# Editing an antibody Fv against an Hsp90 ATPase activator-like domain

The target is the Activator of Hsp90 ATPase homologue 1/2-like C-terminal domain-containing protein from Pseudomonadota, and the binder is an antibody Fv, one heavy-chain and one light-chain variable domain. Residues are numbered straight along each chain as shown, not by an antibody scheme.

Target sequence: MTDDRTLRTSRSLPFSPEEIYGAFASPELLAAWWGPEGFSNTFEIHQFTEGGRWKFVMHAPDGTDYQNESTFEALEPNSKIVIHHDCPPKFRLTVELTAEGRGTHVTWTQVFEDAQTAQAVKERAGPANEQNLDRLTRVLEQAETP

Starting binder, heavy chain then light chain: VH: QVQLQESGPGLVKPSETLSLTCTVSGGSISSRSYSWGWIRQPPGKGLEWIGSIYHSGSTNYNPSLKSRVTISVDTSKNQFSLKMNSMTAADTAVYYCARGHKRKKFYYPFPSADPFDYWGQGTLVTVSS VL: QSALTQPPSVSGAPGQRVAISCTGSSANIGVGNYVHWYQQLPRTAPKLLIYGNDKRPSGVPDRFSGSQSGTSASLVITGLQPEDEADYFCQSYDLSLDASVFGTGTKVTVL

This is the structural model for those sequences.
């Protein structure tokens, strides 16, 4: 970590910035790809606007439910999504979309409240972030099927 | 009312396997709302979680014990069981079975502890040569 | 060593207030994992007293209350009664140990 509070990853995806941004803006798509492998989601509130609320339940494979309360803190169309995770552990996720030929370079930067929290969660959160990007890729591949 | 009762031997020889059964009455072991756990307490000491089993059949074990612990369920008898291999004197304890109540949680999807709302009376297991 | 540390004992006279701390870390209470509390009367099984930091099961008197702040939790007993003399344990999940953990336990003595 370049900052003790930060987990960062990136990926080059063969989808336009508009397609990737749309996967956050569509509640149907977002519910289908958000979370680690095996999780599903039920959205209560999805106000995709700056300062809008995102309130939902994540359903784990073992049947455990996780209430999530987040804020879409900043939205730059087709370029940047900033999500603040308002419940513990608190973090800010910044997703940056940079056009790369016909595709997009996605930067995924997760900044926790403090270094001790980041250290406590990194072995789970790191792989979870990679799985989440795998799911994003799959949901967009399925949306391209004619 | 839900009741849990442990049964099994009170004395186990070193290196042998402990086998305990918890019989659940007044409620179904198959309910999605609950998990089923084993907890132990050495005499005069604190509580140690051994592991839990869920309605799905999935298990979660204390990693310090995982290599020698198996928890299983028999839905036809409304029972769940603990098997612990390679017993030593350090394993002498009161063994409890308990029901965990699943609750909606506020945080990132990490493992968490279910509160245990009903407990068996406990059974003392002594490991002695 | 336990991931959740409690004072070994506390005492109070009938009617007084006692508080029991449960000191954790960023790997358990501090990451947002709930704290549960159990009362264990002599030679009996533990009984759930508080769950989800601050909620009481049906049948638990309102003189028992729980709270959480930072990496720690607290159980408070007001109006202390002789029947409250027992051992008290906190519980949470520790992400570093990957286990449900109980606190070291506190004996409450009613003077």
């Amino acid at each position: 970590m370049t900052d003790d509070r930060t987990l960062r990853t990136s990926r080059s995806l063969p989808f336009s910035p508009e397609e990737i941004y749309g996967a956050f803006a569509s509640p149907e798509l977002l519910a289908a790809w958000w979370g680690p492998e095996g999780f599903s989601n039920t959205f209560e509130i999805h106000q995709f606007t700056e300062g809008g609320r995102w309130k939902f339940v994540m359903h784990a494979p073992d049947g455990t439910d996780y209430q999530n309360e987040s804020t879409f803190e900043a939205l730059e169309p087709n370029s940047k999504i900033v999500i603040h995770h308002d419940c513990p552990p608190k973090f800010r996720l910044t997703v940056e979309l940079t056009a790369e030929g016909r595709g997009t370079h996605v930067t995924w930067t997760q900044v926790f409240e403090d270094a001790q929290t980041a250290q406590a969660v990194k072995e789970r959160a790191g792989p979870a972030n990679e799985q989440n990007l795998d799911r994003l890729t799959r949901v967009l591949e399925q949306a391209e099927t004619p | 009312q839900v009741q849990l009762q442990e049964s099994g031997p009170g004395l186990v020889k070193p290196s042998e396997t402990l086998s305990l059964t918890c019989t659940v009455s007044g409620g179904s072991i198959s309910s999605r709302s609950y998990s089923w756990g084993w907890i132990r307490q050495p005499p005069g000491k604190g509580l140690e979680w051994i592991g839990s089993i869920y309605h799905s059949g999935s298990t979660n074990y204390n990693p310090s014990l995982k290599s020698r612990v198996t928890i299983s369920v028999d839905t036809s008898k409304n029972q769940f069981s603990l098997k612990m291999n390679s017993m030593t004197a350090a394993d002498t304890a009161v063994y409890y079975c308990a029901r965990g109540h699943k609750r909606k949680k506020f945080y990132y999807p990490f493992p968490s502890a279910d509160p245990f709302d009903y407990w068996g009376q406990g059974t003392l297991v002594t490991v002695s040569s | 060593q336990s991931a959740l540390t409690q004072p070994p004992s506390v005492s109070g006279a009938p009617g007084q207030r006692v508080a029991i701390s449960c000191t954790g870390s960023s790997a358990n209470i501090g990451v947002g994992n709930y704290v549960h509390w159990y009362q264990q009367l002599p030679r009996t099984a533990p009984k759930l007293l508080i769950y989800g930091n601050d909620k009481r099961p049906s049948g638990v008197p309102d003189r028992f209350s729980g709270s959480q702040s930072g990496t720690s939790a607290s159980l408070v007993i007001t109006g202390l009664q002789p029947e409250d003399e027992a051992d008290y344990f906190c519980q949470s999940y520790d992400l570093s140990l990957d286990a449900s953990v109980f606190g070291t336990g506190t004996k409450v003595t009613v003077l």

Every structure here, and every gain, loss or lack of change, is a computational estimate; nothing was measured.

The site brings together strands, loops and a helix of the target. Strand residues include M58, Y66, Q67 and H85, the loops supply F39, D62, P88 and P89, and the helix presents Q116, V121 and R124. In the starting model, the long third loop of the heavy chain (CDR-H3) did most of the work. Its K105 paired backbone to backbone with target D65 and Q67, Y108 lay against target H85, P89 and F91, and P109 sat among target P36, F39, M58 and Y66. The light chain worked at the helix, where D98 formed a salt bridge with target R124.

Edits were tried one variant at a time, each on the best design so far, called the parent. A variant that ranked higher became the next parent; otherwise the parent stayed.

1. The first variant carried heavy-chain Y107->W and heavy-chain P111->L, and it was predicted to destabilize the complex. Both positions are in CDR-H3. In the parent, Y107 made only glancing contacts with target Y66, Q67, H85, C87, P88 and P89, and P111 brushed target Y66 and R124. The model found no dependable placement for W107 or L111. Tryptophan is bulkier than tyrosine, so crowding at 107 is a possible cause, but the two edits were not tested apart. The parent stayed.

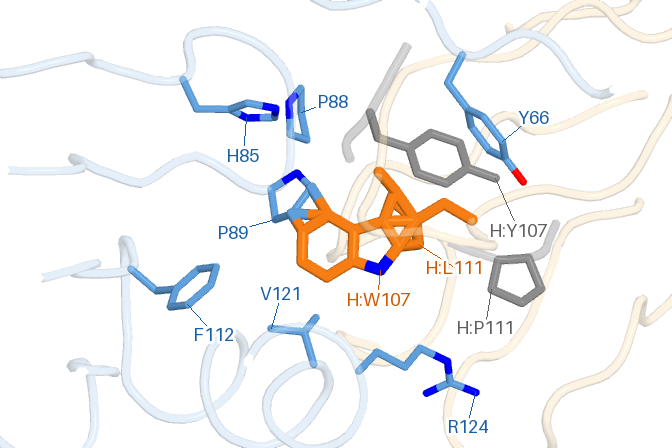
Heavy-chain Y107->W and P111->L, with the old side chains in gray, the new ones in orange and target residues including Y66, H85, P89 and R124 in blue. In every panel, a dashed line is a polar contact in that particular model; the discussion ignores those that don't recur across predictions.

2. Next came heavy-chain K105->Q with light-chain L95->W, a pair predicted to be harmful. K105, in CDR-H3, paired through its backbone with target D65 and Q67 while its side chain lay along target Y66. L95, in the third light-chain loop (CDR-L3), made a backbone hydrogen bond to target R124 and rested on that residue. Neither new residue could be placed reliably. Glutamine lacks lysine's positive charge and tryptophan is much larger than leucine; either change may have hurt, and the result cannot say which. The parent was kept.

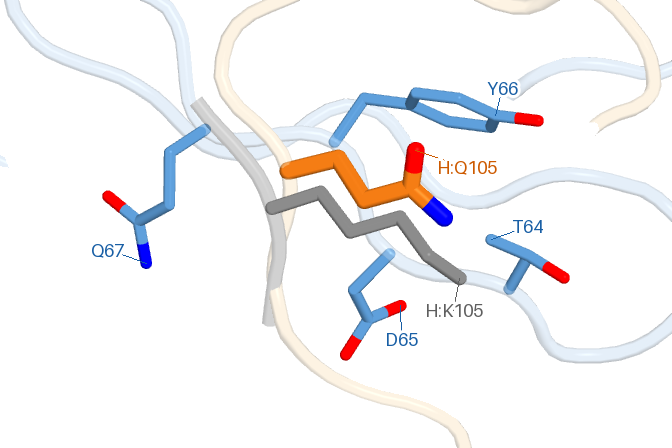
Heavy-chain K105->Q beside target T64, D65, Y66 and Q67.

3. This variant combined heavy-chain Y108->F, F110->G and P111->V with light-chain L95->M, and it ranked lower than the parent. Y108 had been resting on target H85, P89 and F91. F110 made a backbone hydrogen bond to target Y66, and its ring covered target P89, V121 and R124. P111 and L95 had the contacts already described. None of the four new residues had a trustworthy position in the model. Glycine has no side chain with which to replace the phenylalanine ring, which may account for part of the loss, though four edits together leave the blame shared. The parent was unchanged.

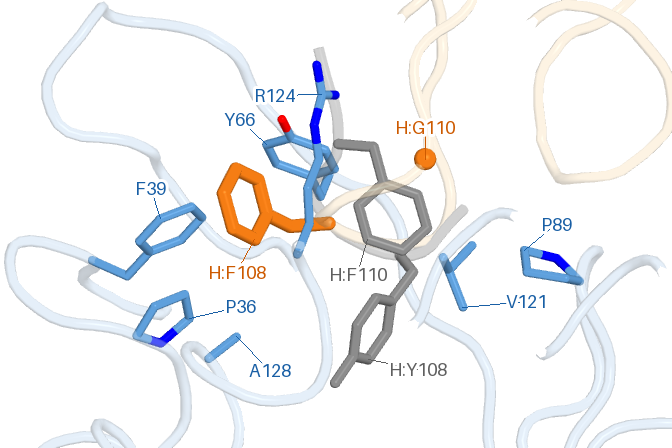
Heavy-chain Y108->F and F110->G, with target residues including F39, Y66, P89, V121 and R124.

4. Heavy-chain F106->R, Y107->V and P111->F were joined here by light-chain S26->I, and the variant was predicted to stabilize the complex. R106 still lay on target Q67, as F106 had. V107 settled against target Y66, in place of tyrosine's scattered light touches, while F111 only skimmed target Y66 and R124, as the proline had. In the first light-chain loop (CDR-L1), I26 gave up the hydrogen bond from the serine side chain to the backbone of target Q116 but kept its contact with that residue. Elsewhere, heavy-chain K102 reached target G63, Y108 gained backbone pairing with target P88, and F110 touched target A125; contacts from P109 to target P36 and from light-chain V31 to target P89 were lost. The smaller valine may simply fit better at 107, but no single edit can be credited. This variant became the new parent.

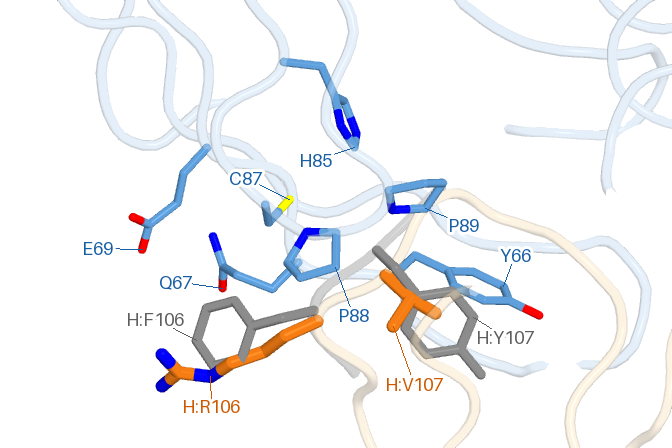
Heavy-chain F106->R and Y107->V near target residues including Y66, Q67, E69 and P88.

5. Heavy-chain Y108->R was tested alone and was predicted to be severely harmful. In the parent, Y108 rested on target H85, P89 and F91, paired through its backbone with target P88 and formed a hydrogen bond to target Q110. No reliable placement emerged for R108. Arginine brings a positive charge and has no aromatic ring, a likely poor match for a pocket lined by a proline and a phenylalanine. With only one edit made, the large drop belongs to this position. The parent stayed.

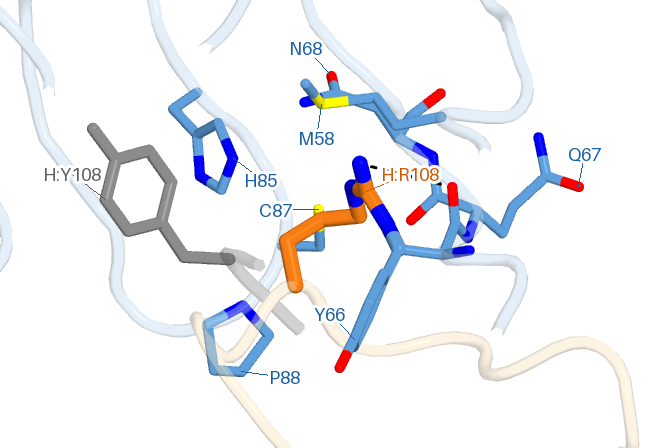
Heavy-chain Y108->R with target residues including M58, Y66, H85 and P88.

6. The variant with heavy-chain K102->L and F110->Y ranked far lower than the parent. The K102 side chain had hydrogen-bonded to the backbone of target D62 and lain over D62 and G63. F110 held its backbone hydrogen bond to target Y66 and rested on target V121, R124 and A125. Neither replacement was placed with any certainty. Leucine can neither make lysine's hydrogen bond nor offer a positive charge to an acidic residue, so K102->L plausibly contributed, but the share owed to F110->Y is unknown. The parent carried on.

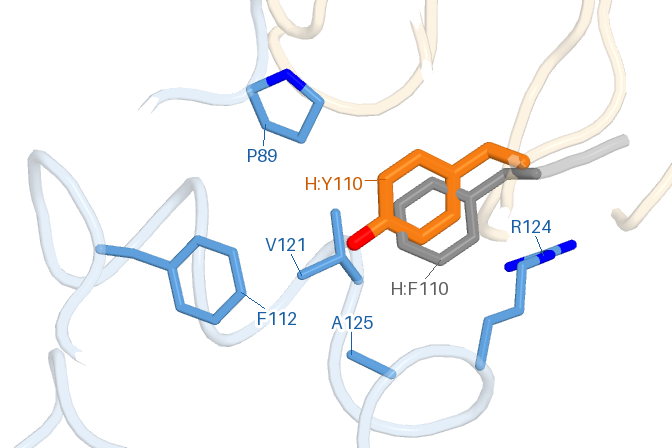
Heavy-chain F110->Y with target P89, F112, V121, R124 and A125.

7. Heavy-chain Y108->T came with light-chain V31->Y, and together they were predicted to destabilize the complex strongly. Y108 still had the contacts listed for the arginine test, while V31, in CDR-L1, now touched target V121. The model gave no firm position for T108 or Y31. Threonine is small and has no ring, so it probably could not fill the space tyrosine occupied; what V31->Y did is not separable. The parent did not change.

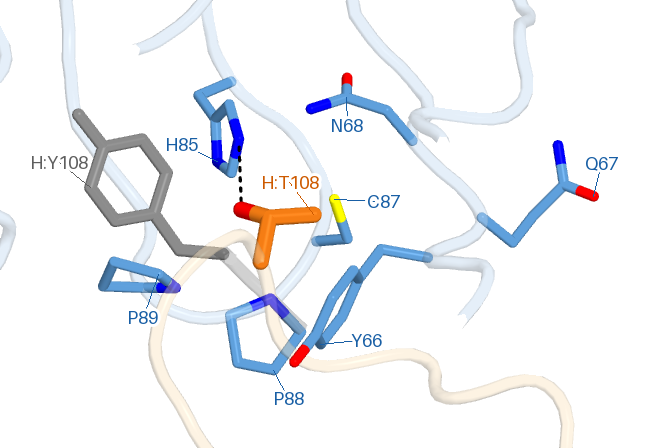
Heavy-chain Y108->T with target residues including Y66, H85, P88 and P89.

8. Heavy-chain Y54->N and heavy-chain P109->R made up this variant, which was predicted to be severely harmful. Y54, in the second heavy-chain loop (CDR-H2), rested on target D62. P109 sat against target F39, M58 and Y66, a mostly greasy group. Neither new side chain was placed convincingly. A long, charged arginine is an unlikely companion for that group, which may explain much of the loss, though Y54->N was never tried alone. The parent was retained.

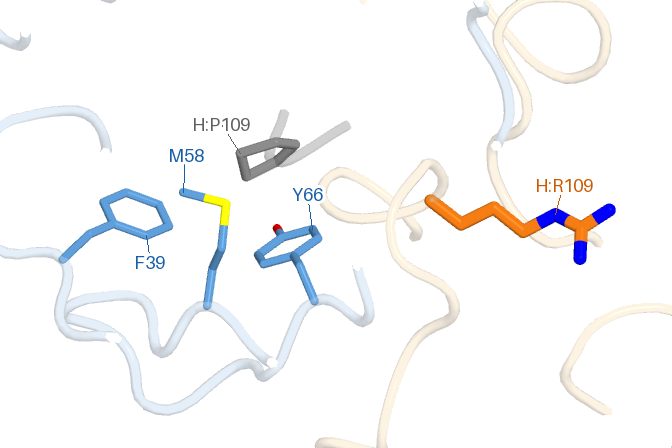
Heavy-chain P109->R laid onto the parent's pose, with target F39, M58 and Y66.

9. Heavy-chain P115->D and light-chain N33->G were changed together, and the variant ranked higher than the parent. Neither position had a lasting contact with the target before or after. Other parts of the interface did shift: heavy-chain Y108 gained target A125, F110 gained target A128, and F111 gained target P89. F110 also lost its backbone hydrogen bond to target Y66 and its contacts with V121 and A125. With gains and losses mixed, the contacts do not explain the improvement. Both edits were carried into the new parent.

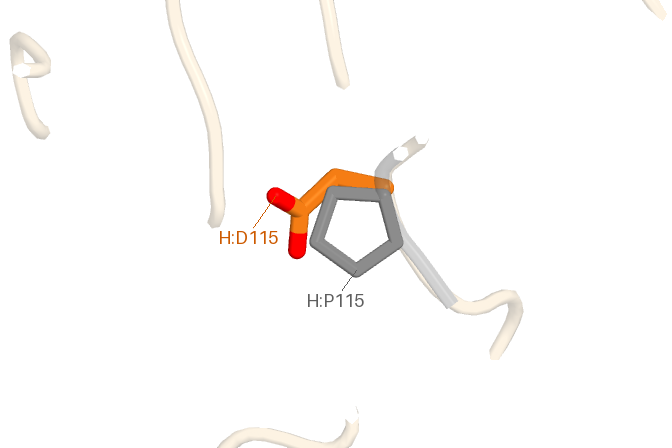
Heavy-chain P115->D, with no target residue close enough to be drawn.

10. Heavy-chain H101->N, tested alone, was predicted to be helpful. Position 101 lies at the start of CDR-H3 and held no lasting contact with the target as histidine or as asparagine. The benefit belongs to this edit, but nothing in the contacts accounts for it. N101 joined the new parent.

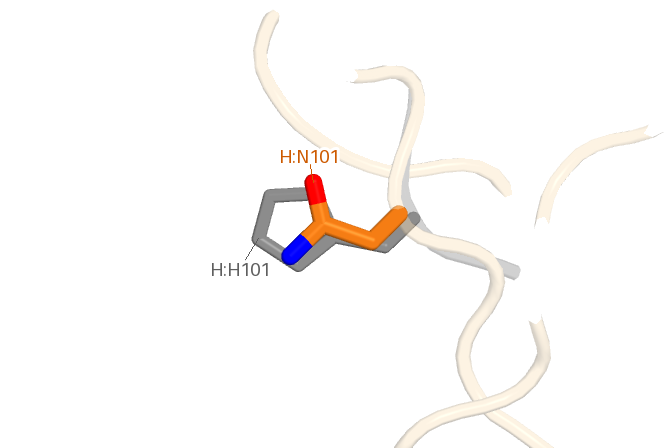
Heavy-chain H101->N, with no target residue close enough to be drawn.

11. Heavy-chain S58->K, another single edit, was predicted to be harmless, with no real change in rank. S58, in CDR-H2, grazed target D62, and K58 did the same. A lysine near an acidic residue might be expected to help, but no salt bridge formed in the model. The parent stayed as it was.

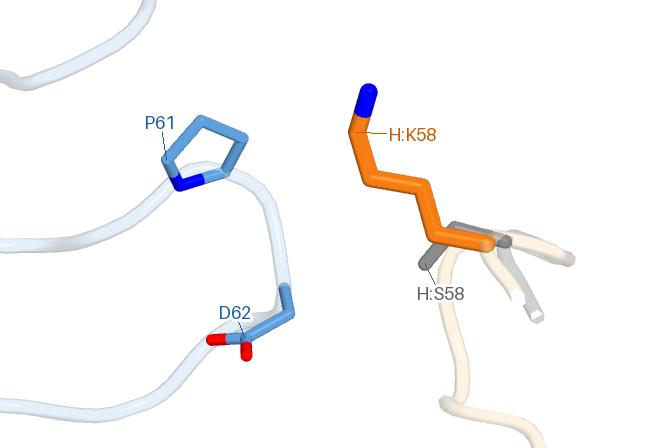
Heavy-chain S58->K with target P61 and D62.

12. Heavy-chain R106->N and F111->Y formed a variant that was predicted to be harmful. In the parent, R106 lay on target Q67 and formed a salt bridge with target E69; N106 kept the first contact and lost the second. F111 had covered target P89, V121 and R124, whereas Y111 kept only P89 and added a hydrogen bond from its side chain to the backbone of target P88. Heavy-chain F110 also lost its contact with target F39. Asparagine has no charge to pair with E69, a reasonable partial explanation, but the tyrosine may have cost something too. The parent was kept.

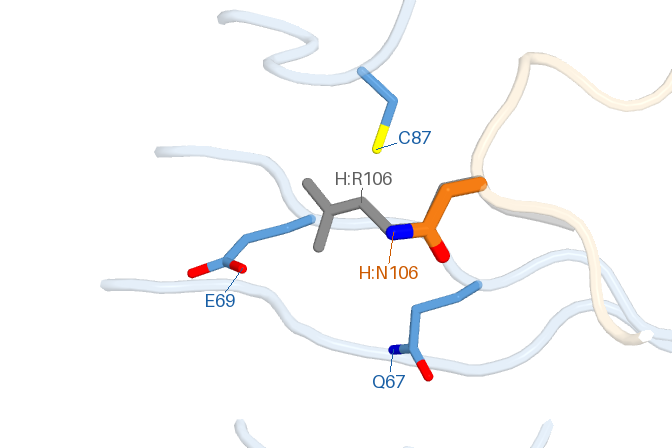
Heavy-chain R106->N with target Q67, E69 and C87.

13. Heavy-chain Y54->D was paired with heavy-chain S58->K, and the variant ranked about level with the parent. D54 placed a negative charge close to that of target D62, where Y54 had rested, and K58 no longer held any steady contact. Meanwhile, heavy-chain K102 gained a salt bridge with the same D62. Repulsion from one residue and attraction from another may have roughly cancelled. Neither edit was carried forward.

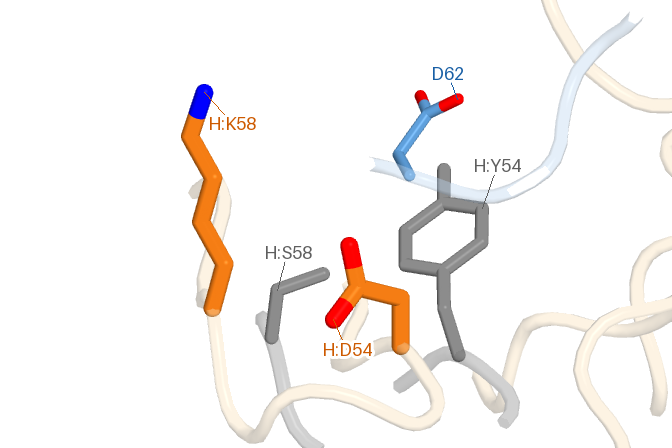
Heavy-chain Y54->D and S58->K with target D62.

14. Heavy-chain Y54->D returned, this time with heavy-chain F111->V, and the variant was predicted to stabilize the complex. D54 only skimmed target D62, and K102 again formed its salt bridge there. V111 kept target P89 but gave up the phenylalanine's contacts with target V121 and R124. The new salt bridge may have helped, yet it had also appeared in the preceding variant without a gain, so the contacts leave the improvement only partly explained. D54 and V111 both entered the new parent.

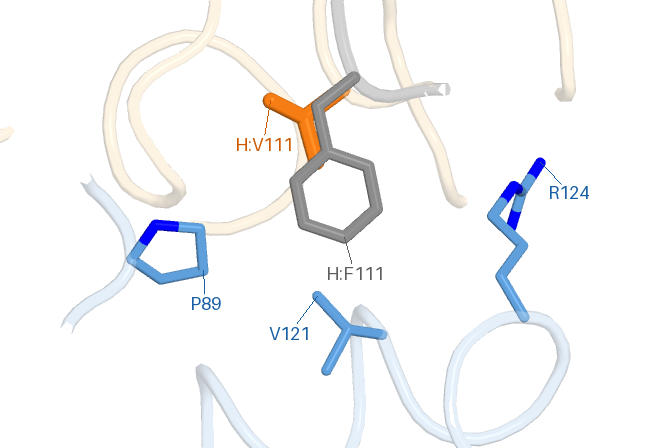
Heavy-chain F111->V with target P89, V121 and R124.

15. Heavy-chain K105->R and P109->S were combined, and the variant was predicted to be severely harmful. K105 had rested on target T64 and Y66 while its backbone paired with D65 and Q67; P109 still sat against target F39, M58 and Y66. Neither R105 nor S109 was placed dependably. Serine is smaller and more polar than proline, so it probably suits those greasy neighbors less well. Arginine keeps lysine's charge, so lost charge cannot be the reason at 105. The parent stayed.

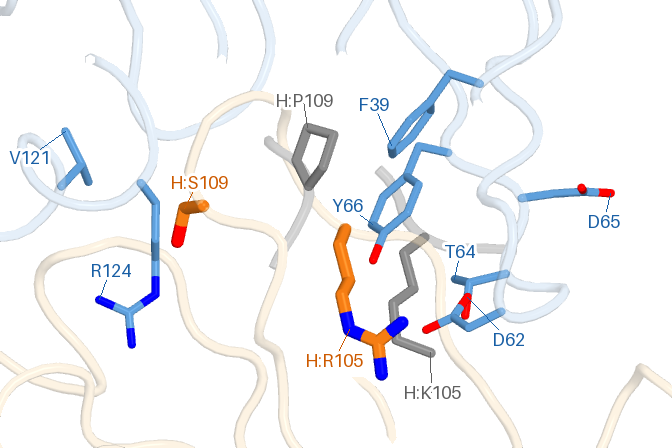
Heavy-chain K105->R and P109->S laid onto the parent's pose, with target residues including F39, D62, D65, Y66 and R124.

16. Heavy-chain V107->A was combined with light-chain I26->E, L95->I and D98->P, and the variant ranked far lower than the parent. A107 gained backbone pairing with target Q67, and E26 stayed on target Q116. I95 moved from target R124 to A120, while P98 lost the salt bridge that D98 had made with R124. Heavy-chain Y108 shifted onto target P36, F39 and Y66 and left H85, K104 lost target D65, and R106 lost its salt bridge with target E69. Proline cannot replace aspartate's charge, so the loss at 98 is a plausible contributor, but four edits changed at once. The parent was not replaced.

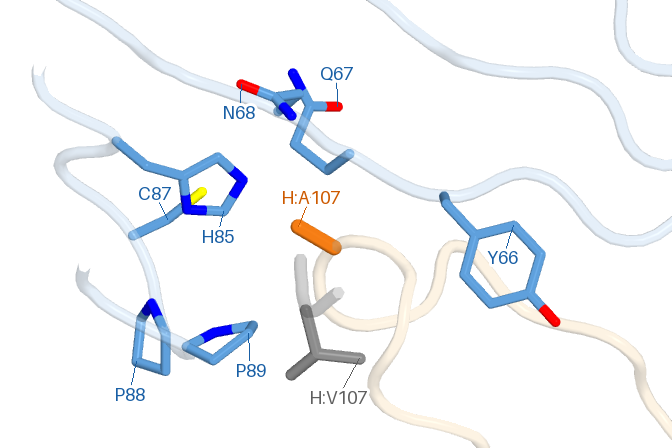
Heavy-chain V107->A with target residues including Y66, Q67, C87 and P88.

The best design overall was therefore the one carrying heavy-chain Y54->D and F111->V on top of the earlier accepted edits. It was predicted to rank far higher than the starting binder, and its modelled interface was confident.

Final binder, heavy chain then light chain: VH: QVQLQESGPGLVKPSETLSLTCTVSGGSISSRSYSWGWIRQPPGKGLEWIGSIDHSGSTNYNPSLKSRVTISVDTSKNQFSLKMNSMTAADTAVYYCARGNKRKKRVYPFVSADDFDYWGQGTLVTVSS VL: QSALTQPPSVSGAPGQRVAISCTGSIANIGVGGYVHWYQQLPRTAPKLLIYGNDKRPSGVPDRFSGSQSGTSASLVITGLQPEDEADYFCQSYDLSLDASVFGTGTKVTVL

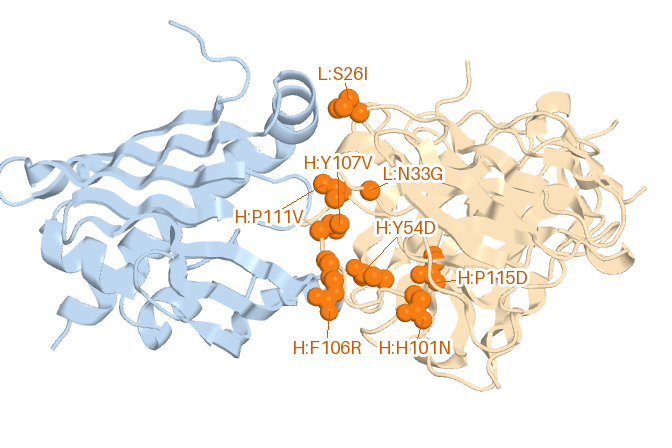
The whole final complex, with the target in pale blue, the binder in pale orange and the side chains that differ from the start as orange spheres.

What does this target want from a binder? The predictions favor a heavy-chain CDR-H3 that matches two kinds of surface. Along the acidic edge, they favor positive side chains: K102 at target D62, and R106 beside Q67 and E69. K105 also looks worth keeping, since both replacements, one of them still charged, sat in variants that ranked lower.

In the greasier part, Y108 is the clearest anchor. Arginine there was strongly harmful on its own, and phenylalanine and threonine appeared only in losing combinations. P109 seems to suit target F39, M58 and Y66, with arginine and serine both found in badly losing variants. An aromatic F110 also looks preferable, since glycine and tyrosine fared poorly in company. At 107, mid-sized valine did better than tryptophan or alanine, though always alongside other edits. Position 111 gives no simple rule: valine appeared in both a losing and a winning variant.

On the light chain, the predictions favor leucine at 95 and an acidic residue at 98 to face target R124, while isoleucine at 26 is acceptable against Q116. These lessons are tentative because every test there was combined with others.

The things to avoid are charge or lost bulk at 108, a polar or charged replacement at 109, and loss of the positive charge at 102 or 106. CDR-H2 looks more forgiving: lysine at 58 was neutral, and aspartate at 54 was tolerated. Finally, H101->N was predicted to help without touching the target, a reminder that residues outside the contact surface can matter for reasons a list of contacts does not show.